Designing a minibinder against a PqqD family protein

The site on this PqqD family protein from Pseudomonadota poses a mixed chemical problem. Greasy and aromatic side chains need covering, nearby acidic groups are costly to strip of water, and an exposed strand offers backbone hydrogen bonds. The binder, 84 residues long, approaches with two helices and a short strand. All structures and binding effects here are computed, and none is measured.

Target: MDTQPRSSLDFSVIVVPSPEVLAQELDGEAVLLNLDSECYFGLDDVGTRVWQHLLEHRRLERVCEEMRKEYEVDESSLRADILRLVEELIEAGIVTIEADSANDAGDS

Starting binder: SYKNLSLEEFEEIMKKIVSEAVDKVKKNNLSMRETYEYLKKNADKYILEYFKDLEEMIIVLVFLTMDEYNKRYGGGFKFLPYQQ

Co-folded model of the target and the binder:
């Protein structure tokens, strides 16, 4: 019996911004601050688009779908990059993960 | 709309605000939250015309203050750059 990976972030998750996070865009690049963890992010233009879709759609699968409408990019590479960014945002306390949301009215 | 400050004047004022904030953070060992509150209370609002609103101004000033602090003192606040 081999051990399994203990957890993985996948595209079925719902991402929720933490209430302590401040965010603004400067010249098309997002600035994110977590005043409690004392972490801050500067996102490039592509990362900023991912962030904007996270705020609007919250479901990673939908975020990926929207990004693919705007960019000609290999889907598996895009999905890997989205997961990497979201993992960093979780580590910095900028977002949290929920399995389901009864009030997720913006996704269909 | 037109602006009362030239871009050069705006940049000089921004630089001064950030430098003074970094000095305050170092002298008083301010947290990021305390830096945010300090800037919200004390930042010179002459430059507000270059921003959408006060909140945008303060968030940008905090970001620049943390970044300049790290540059001067070799760390203290965690920067997480993301580029694809």
């Amino acid at each position: 019996m081999d051990t399994q990976p203990r957890s993985s972030l996948d595209f079925s998750v719902i991402v929720v911004p933490s209430p302590e996070v401040l965010a603004q865009e400067l010249d098309g690049e997002a600035v994110l601050l977590n005043l409690d963890s004392e972490c801050y992010f500067g996102l490039d233009d592509v990362g900023t688009r991912v962030w904007q879709h996270l705020l609007e759609h919250r479901r990673l699968e939908r975020v990926c779908e929207e990004m693919r409408k705007e960019y000609e990019v290999d889907e598996s590479s895009l999905r890997a990059d989205i997961l990497r960014l979201v993992e960093e945002l979780i580590e910095a306390g900028i977002v949290t993960i929920e399995a389901d949301s009864a009030n997720d009215a913006g996704d269909s | 709309s037109y602006k009362n400050l030239s871009l050069e004047e705006f940049e000089e004022i921004m630089k001064k605000i950030v430098s003074e904030a970094v000095d305050k953070v170092k002298k008083n060992n301010l947290s990021m939250r305390e830096t945010y509150e300090y800037l919200k209370k004390n930042a010179d609002k002459y430059i507000l015309e270059y921003f959408k609103d006060l909140e945008e101004m303060i968030i940008v000033l905090v970001f620049l203050t943390m970044d300049e602090y790290n540059k001067r003192y070799g760390g203290g606040f965690k920067f997480l750059p993301y580029q694809q």

Each variant is compared with its parent, the best design so far. Mutations always refer to the binder.

Q: Binder D67, in helix 3, just grazes target Y40. Is D67Y predicted to be an improvement or a regression?

A: A regression. The tyrosine also only grazes target Y40, so the ring appears to add bulk without useful contact.

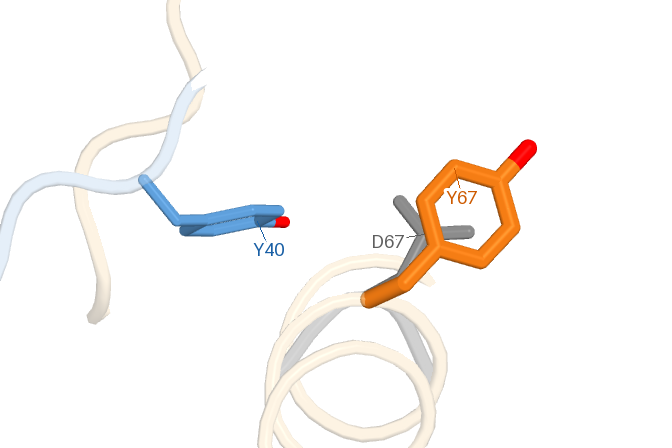
D67Y beside target Y40, with the old side chain gray, the new one orange and target residues blue. These views use one predicted model apiece and draw its polar contacts as dashes; only those that persist from model to model count as bonds in the text.

Q: Binder M32 lies against target L35 and E38 through Y40, E56 against Q24, I59 against L22, Q24 and L33, and Q83 against D44. Is M32V/E56D/I59W/Q83R expected to bind worse?

A: Yes, far worse. No reliable placement emerges. Tryptophan may crowd the space at 59, but any of the mutations could be responsible.

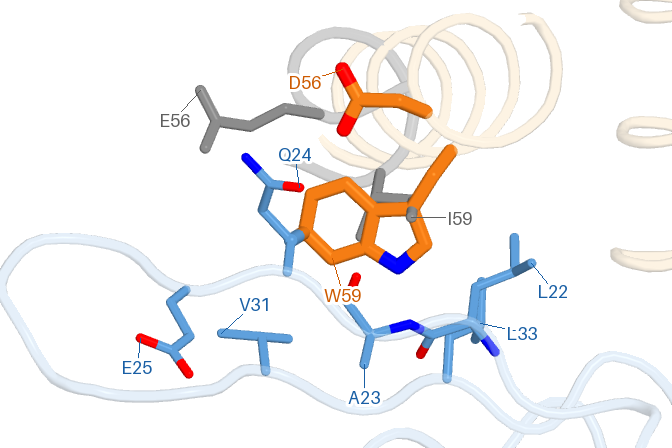
I59W and E56D near target L22, Q24 and L33.

Q: Binder F63 covers target V31, L33, Y40 and G42. Along the binder's strand, K78 pairs with target E38 and Y40, P81 skims G42 and E88, and Y82 meets L43, D44, G47, D81 and L85. Does F63M/K78L/P81V/Y82F strengthen, weaken or preserve predicted binding?

A: It preserves it, and the parent stays. M63 touches less of the target, but L78 keeps the backbone pairing and F82 still reaches target G47 and L85. These similar or backbone-preserving replacements seem tolerable together.

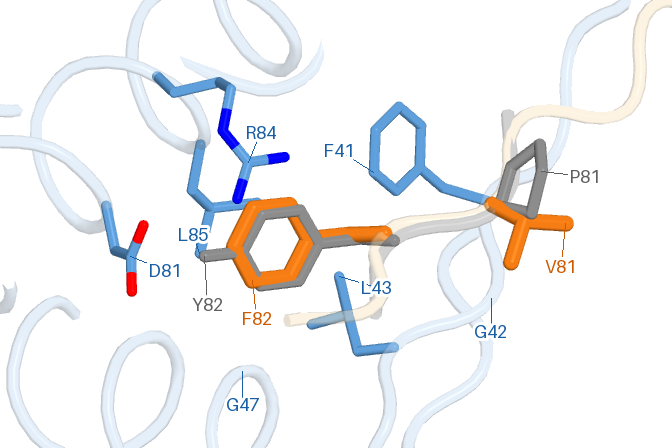
Y82F and P81V among target F41, G42, G47, R84 and L85.

Q: Binder R33, in helix 2, forms salt bridges with target E20 and D36, while I59 rests on target L22, Q24 and L33. What is the likely effect of R33H/I59R?

A: Likely a large loss in binding, with no trustworthy complex. Removing a charge from beside acids and putting one among leucines could each be costly.

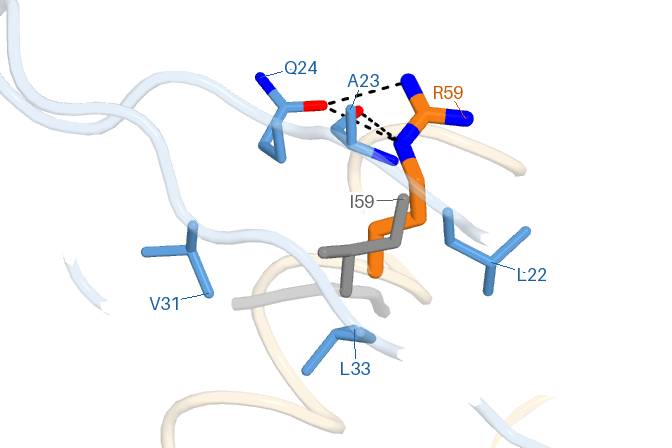
I59R facing target L22, Q24, V31 and L33.

Q: Besides R33 with its salt bridges, the binder has F77 touching target Y40, and K78 and L80 pairing with the target strand. Is R33Q/F77A/K78I/L80F a modelled improvement or a regression?

A: A regression. The salt bridges disappear, A77 makes no lasting contact, and I78 and F80 lose the backbone pairing. Any of these losses could explain the decline.

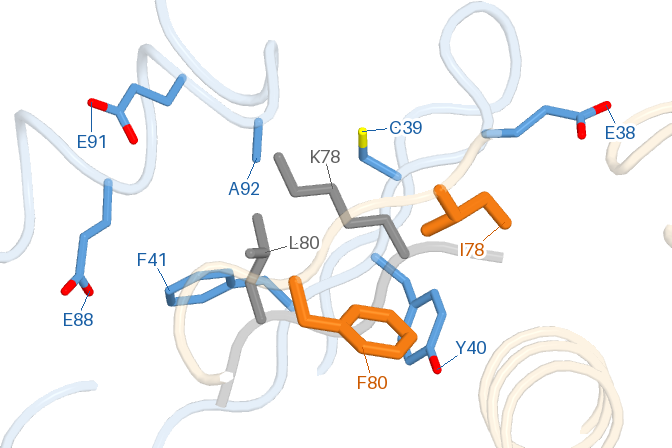
L80F and K78I along target E38, C39, Y40 and F41.

Q: Binder D67 brushes target Y40, K78 pairs with E38 and Y40, F79 lies against Y40 and F41, and Y82 bonds to D44 and D81. Is D67L/K78Q/F79W/Y82I predicted to bind worse?

A: Yes, worse. Q78 loses its bond to target E38, W79 leaves target F41, and I82 gives up the tyrosine's hydrogen bonds. Binder Y36 also leaves target L22 and L35, suggesting a broadly poorer fit.

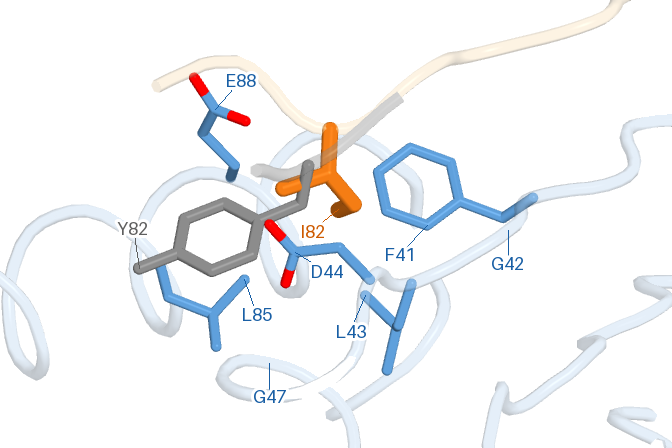
Y82I among target F41, L43, D44 and L85.

Q: Binder E56, in helix 3, leans on target Q24. By the computed estimate, does E56Q strengthen, weaken or preserve binding?

A: It strengthens it, and becomes the parent. Q56 keeps that contact and hydrogen-bonds to the backbone of target E25. An amide can donate a hydrogen bond where a carboxylate cannot, and losing a negative charge near E25 may also help. Elsewhere, binder D67 now bonds to target Y40.

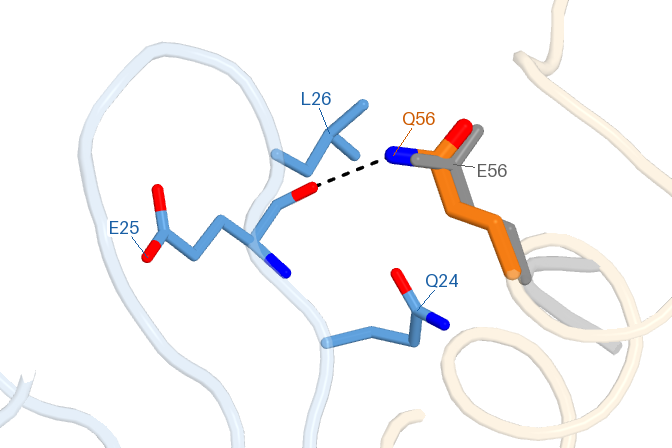
E56Q beside target Q24, E25 and L26.

Q: Binder I59 sits against target L22, Q24 and L33, and D67 now both touches and bonds to target Y40. What is the likely effect of I59V/D67V?

A: Likely a gain in binding, and both mutations carry forward. V59 keeps the same neighbors, while V67 touches target Y40 without the hydrogen bond. The contacts do not explain the gain.

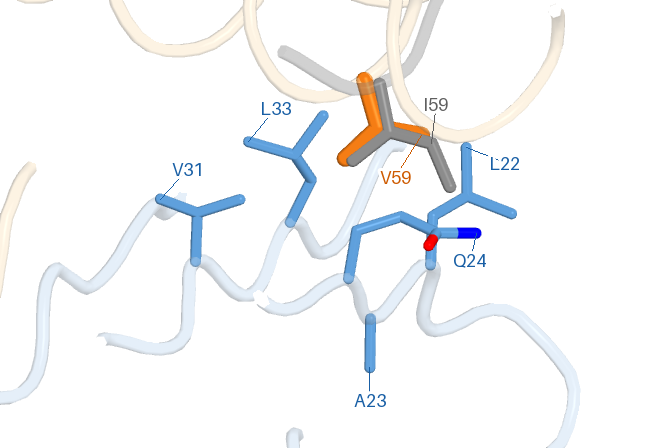
I59V against target L22, Q24 and L33.

Q: Binder M32 and Y36 flank target L35, E55 skims L22 and Q24, and F63 covers V31 and Y40 through G42. Should we expect improvement or regression from M32H/Y36I/E55N/F63N?

A: A large regression, with no dependable pose. Making 32 and 63 polar while removing the ring at 36 probably erodes hydrophobic coverage, though their shares are unknown.

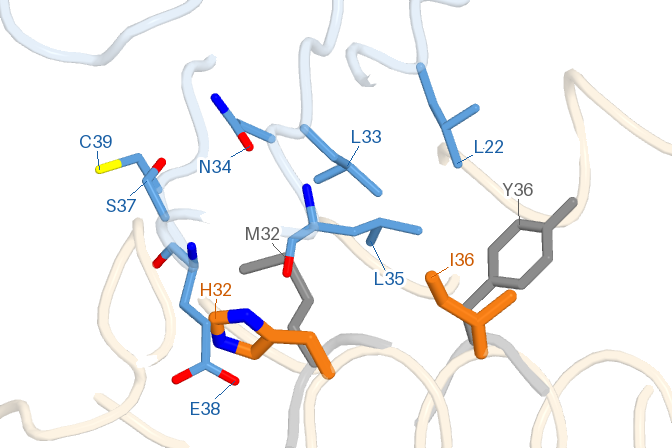
M32H and Y36I laid onto the parent's pose, near target L22, L33, L35 and E38.

Q: Binder F51, in a loop, touches target L26. Is F51W expected to bind worse?

A: Yes, far worse. This mutation alone leaves the placement uncertain. The larger ring may not fit, or may disturb the binder's own packing.

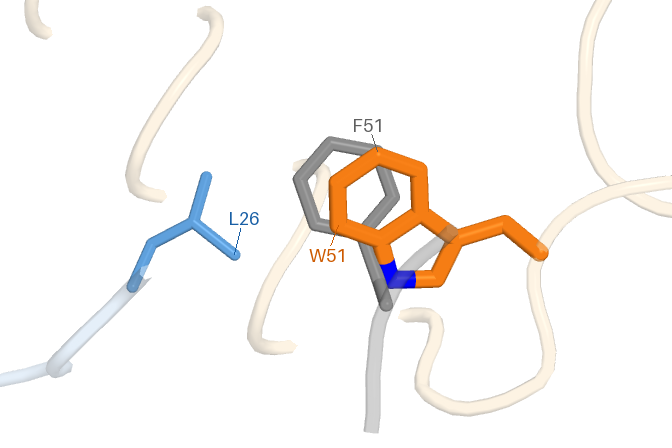
F51W laid onto the parent's pose, beside target L26.

Q: Binder M32 nestles among target L35, E38, C39 and Y40, and E55 lightly contacts target L22 and Q24. Does M32F/E55V strengthen, weaken or preserve modelled binding?

A: It weakens it greatly, leaving no convincing complex. A rigid ring may fit poorly where flexible methionine sits, but E55V could contribute too.

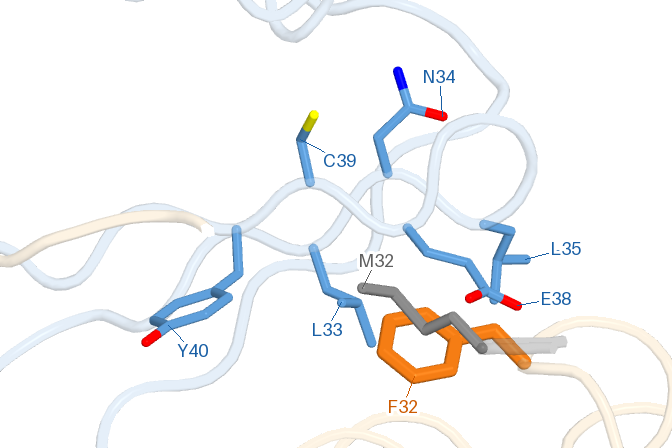
M32F near target L35, E38, C39 and Y40.

Q: In this parent, binder R33 rests against target L35 and forms a salt bridge with D36. What is the likely effect of R33Y?

A: Likely a loss in binding. Y33 has no salt bridge and only brushes target L35. This suggests that a long, positive side chain suits this acidic edge, consistent with the earlier histidine and glutamine variants.

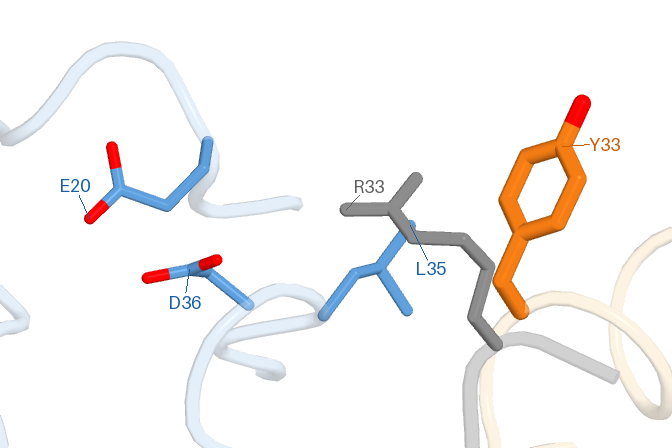
R33Y near target E20, L35 and D36.

Q: Binder V67 touches target Y40, L80 pairs with Y40 and contacts F41 and A92, P81 skims F41 and E88, and Q83 has no stable partner. Is V67N/L80T/P81Y/Q83N a predicted improvement or a regression?

A: An improvement, and all four mutations join the parent. N67 hydrogen-bonds to target Y40, T80 adds backbone pairing with G42, Y81 lies against G42, and N83 touches D44. Binder Y82 also regains its backbone bond to target D44. Fuller strand pairing is a plausible cause, although no single mutation can take the credit.

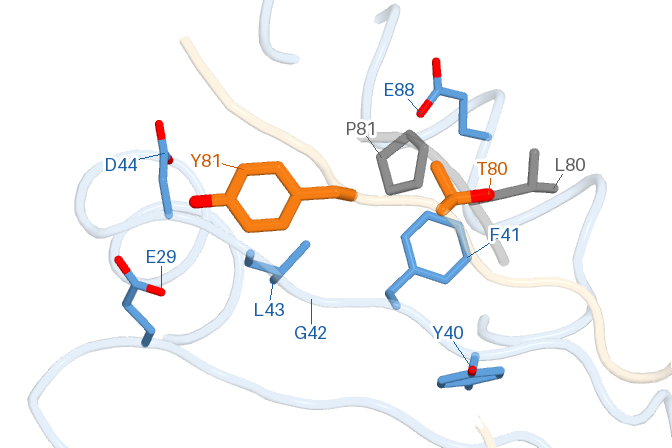
L80T and P81Y along target Y40, F41, G42 and D44.

Q: Binder N67 bonds to and leans on target Y40, and F77 contacts target E38 and Y40. Is N67D/F77M predicted to bind worse?

A: No, about equally, so the parent stays. D67 keeps only a backbone hydrogen bond to target Y40, and M77 loses steady contact. Binder K78 gives up its pairing while T80 picks up target E38, a rearrangement that may compensate.

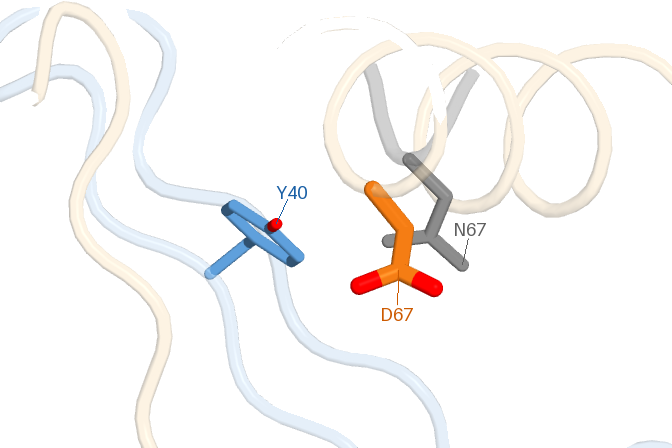
N67D beside target Y40.

Q: Binder Q56 touches target Q24 and bonds to the E25 backbone, while Q84 meets target D44, V46 and D81. By the computed estimate, does Q56F/Q84H strengthen, weaken or preserve binding?

A: It weakens it greatly. F56 reaches target L26 but loses the hydrogen bond, while H84 keeps the old contacts. That points toward position 56 without isolating it.

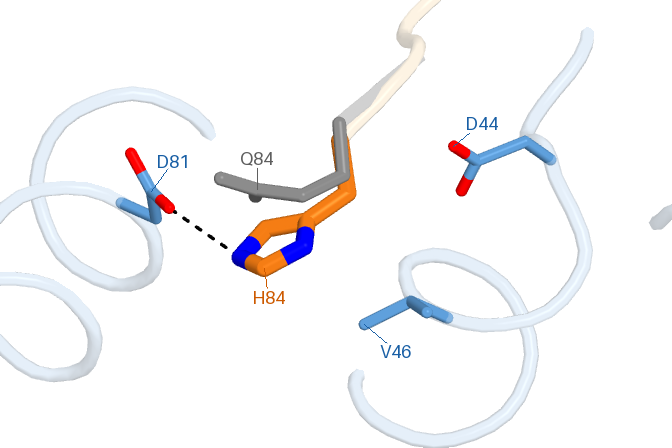
Q84H among target D44, V46 and D81.

Q: Binder S31 grazes target E38, and V62 rests on target L33. What is the likely effect of S31T/V62T?

A: Likely no real change, and the parent is kept. Both threonines retain the old contacts. Threonine resembles valine in shape, which may be enough at 62.

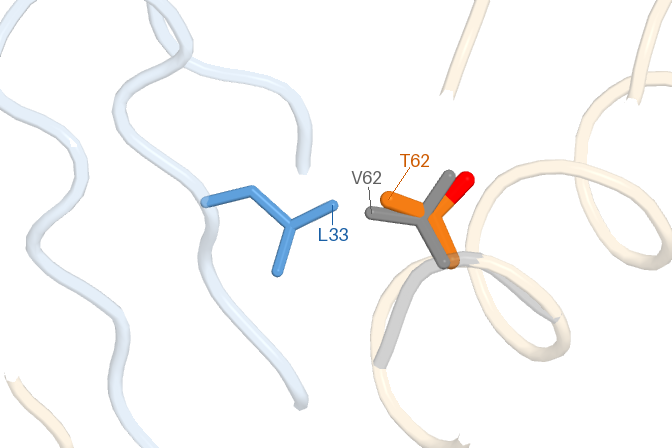
V62T against target L33.

Q: Binder Q56 still lies against target Q24 and bonds to the E25 backbone. Is Q56M alone expected to be an improvement or a regression?

A: A regression. M56 still touches target Q24 but forms no hydrogen bond. Since both glutamate and methionine fare worse than glutamine, the amide's bond probably matters more than side-chain length or neutrality alone.

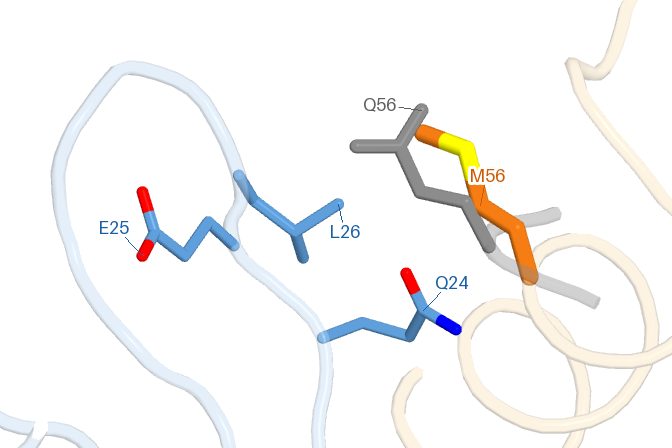
Q56M beside target Q24, E25 and L26.

The best design overall carries E56Q/I59V/D67N/L80T/P81Y/Q83N. It is predicted to bind far better than the starting binder, with a confidently modelled interface.

Final binder: SYKNLSLEEFEEIMKKIVSEAVDKVKKNNLSMRETYEYLKKNADKYILEYFKDLEQMIVVLVFLTMNEYNKRYGGGFKFTYYNQ

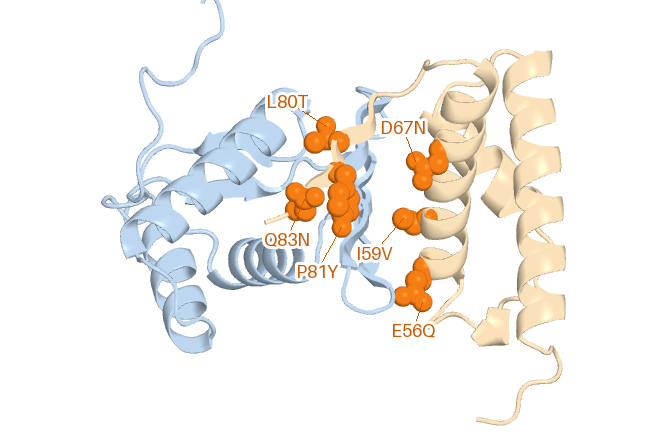
The final complex, with the target pale blue, the binder pale orange and side chains that differ from the start as orange spheres.

The predictions favor a binder whose strand, at positions 78 to 82, pairs with the target backbone from E38 to D44, with aromatic side chains at 79 and 82. Its helices should cover target L22, V31, L33, L35 and Y40, here using M32, Y36, a compact V59 and F63. The clearest polar preferences are glutamine at binder position 56, for the target E25 backbone, and arginine at 33, for target D36. Asparagine at 67 sits well against target Y40, though other residues can serve, and 62 appears to accept valine or threonine.

The predictions argue against tryptophan at binder position 51, tyrosine at 33 or 67, methionine at 56, and combinations that strip away strand pairing. Replacing M32, or putting bulk or charge at 59, also looks risky, although that evidence comes only from combined mutations.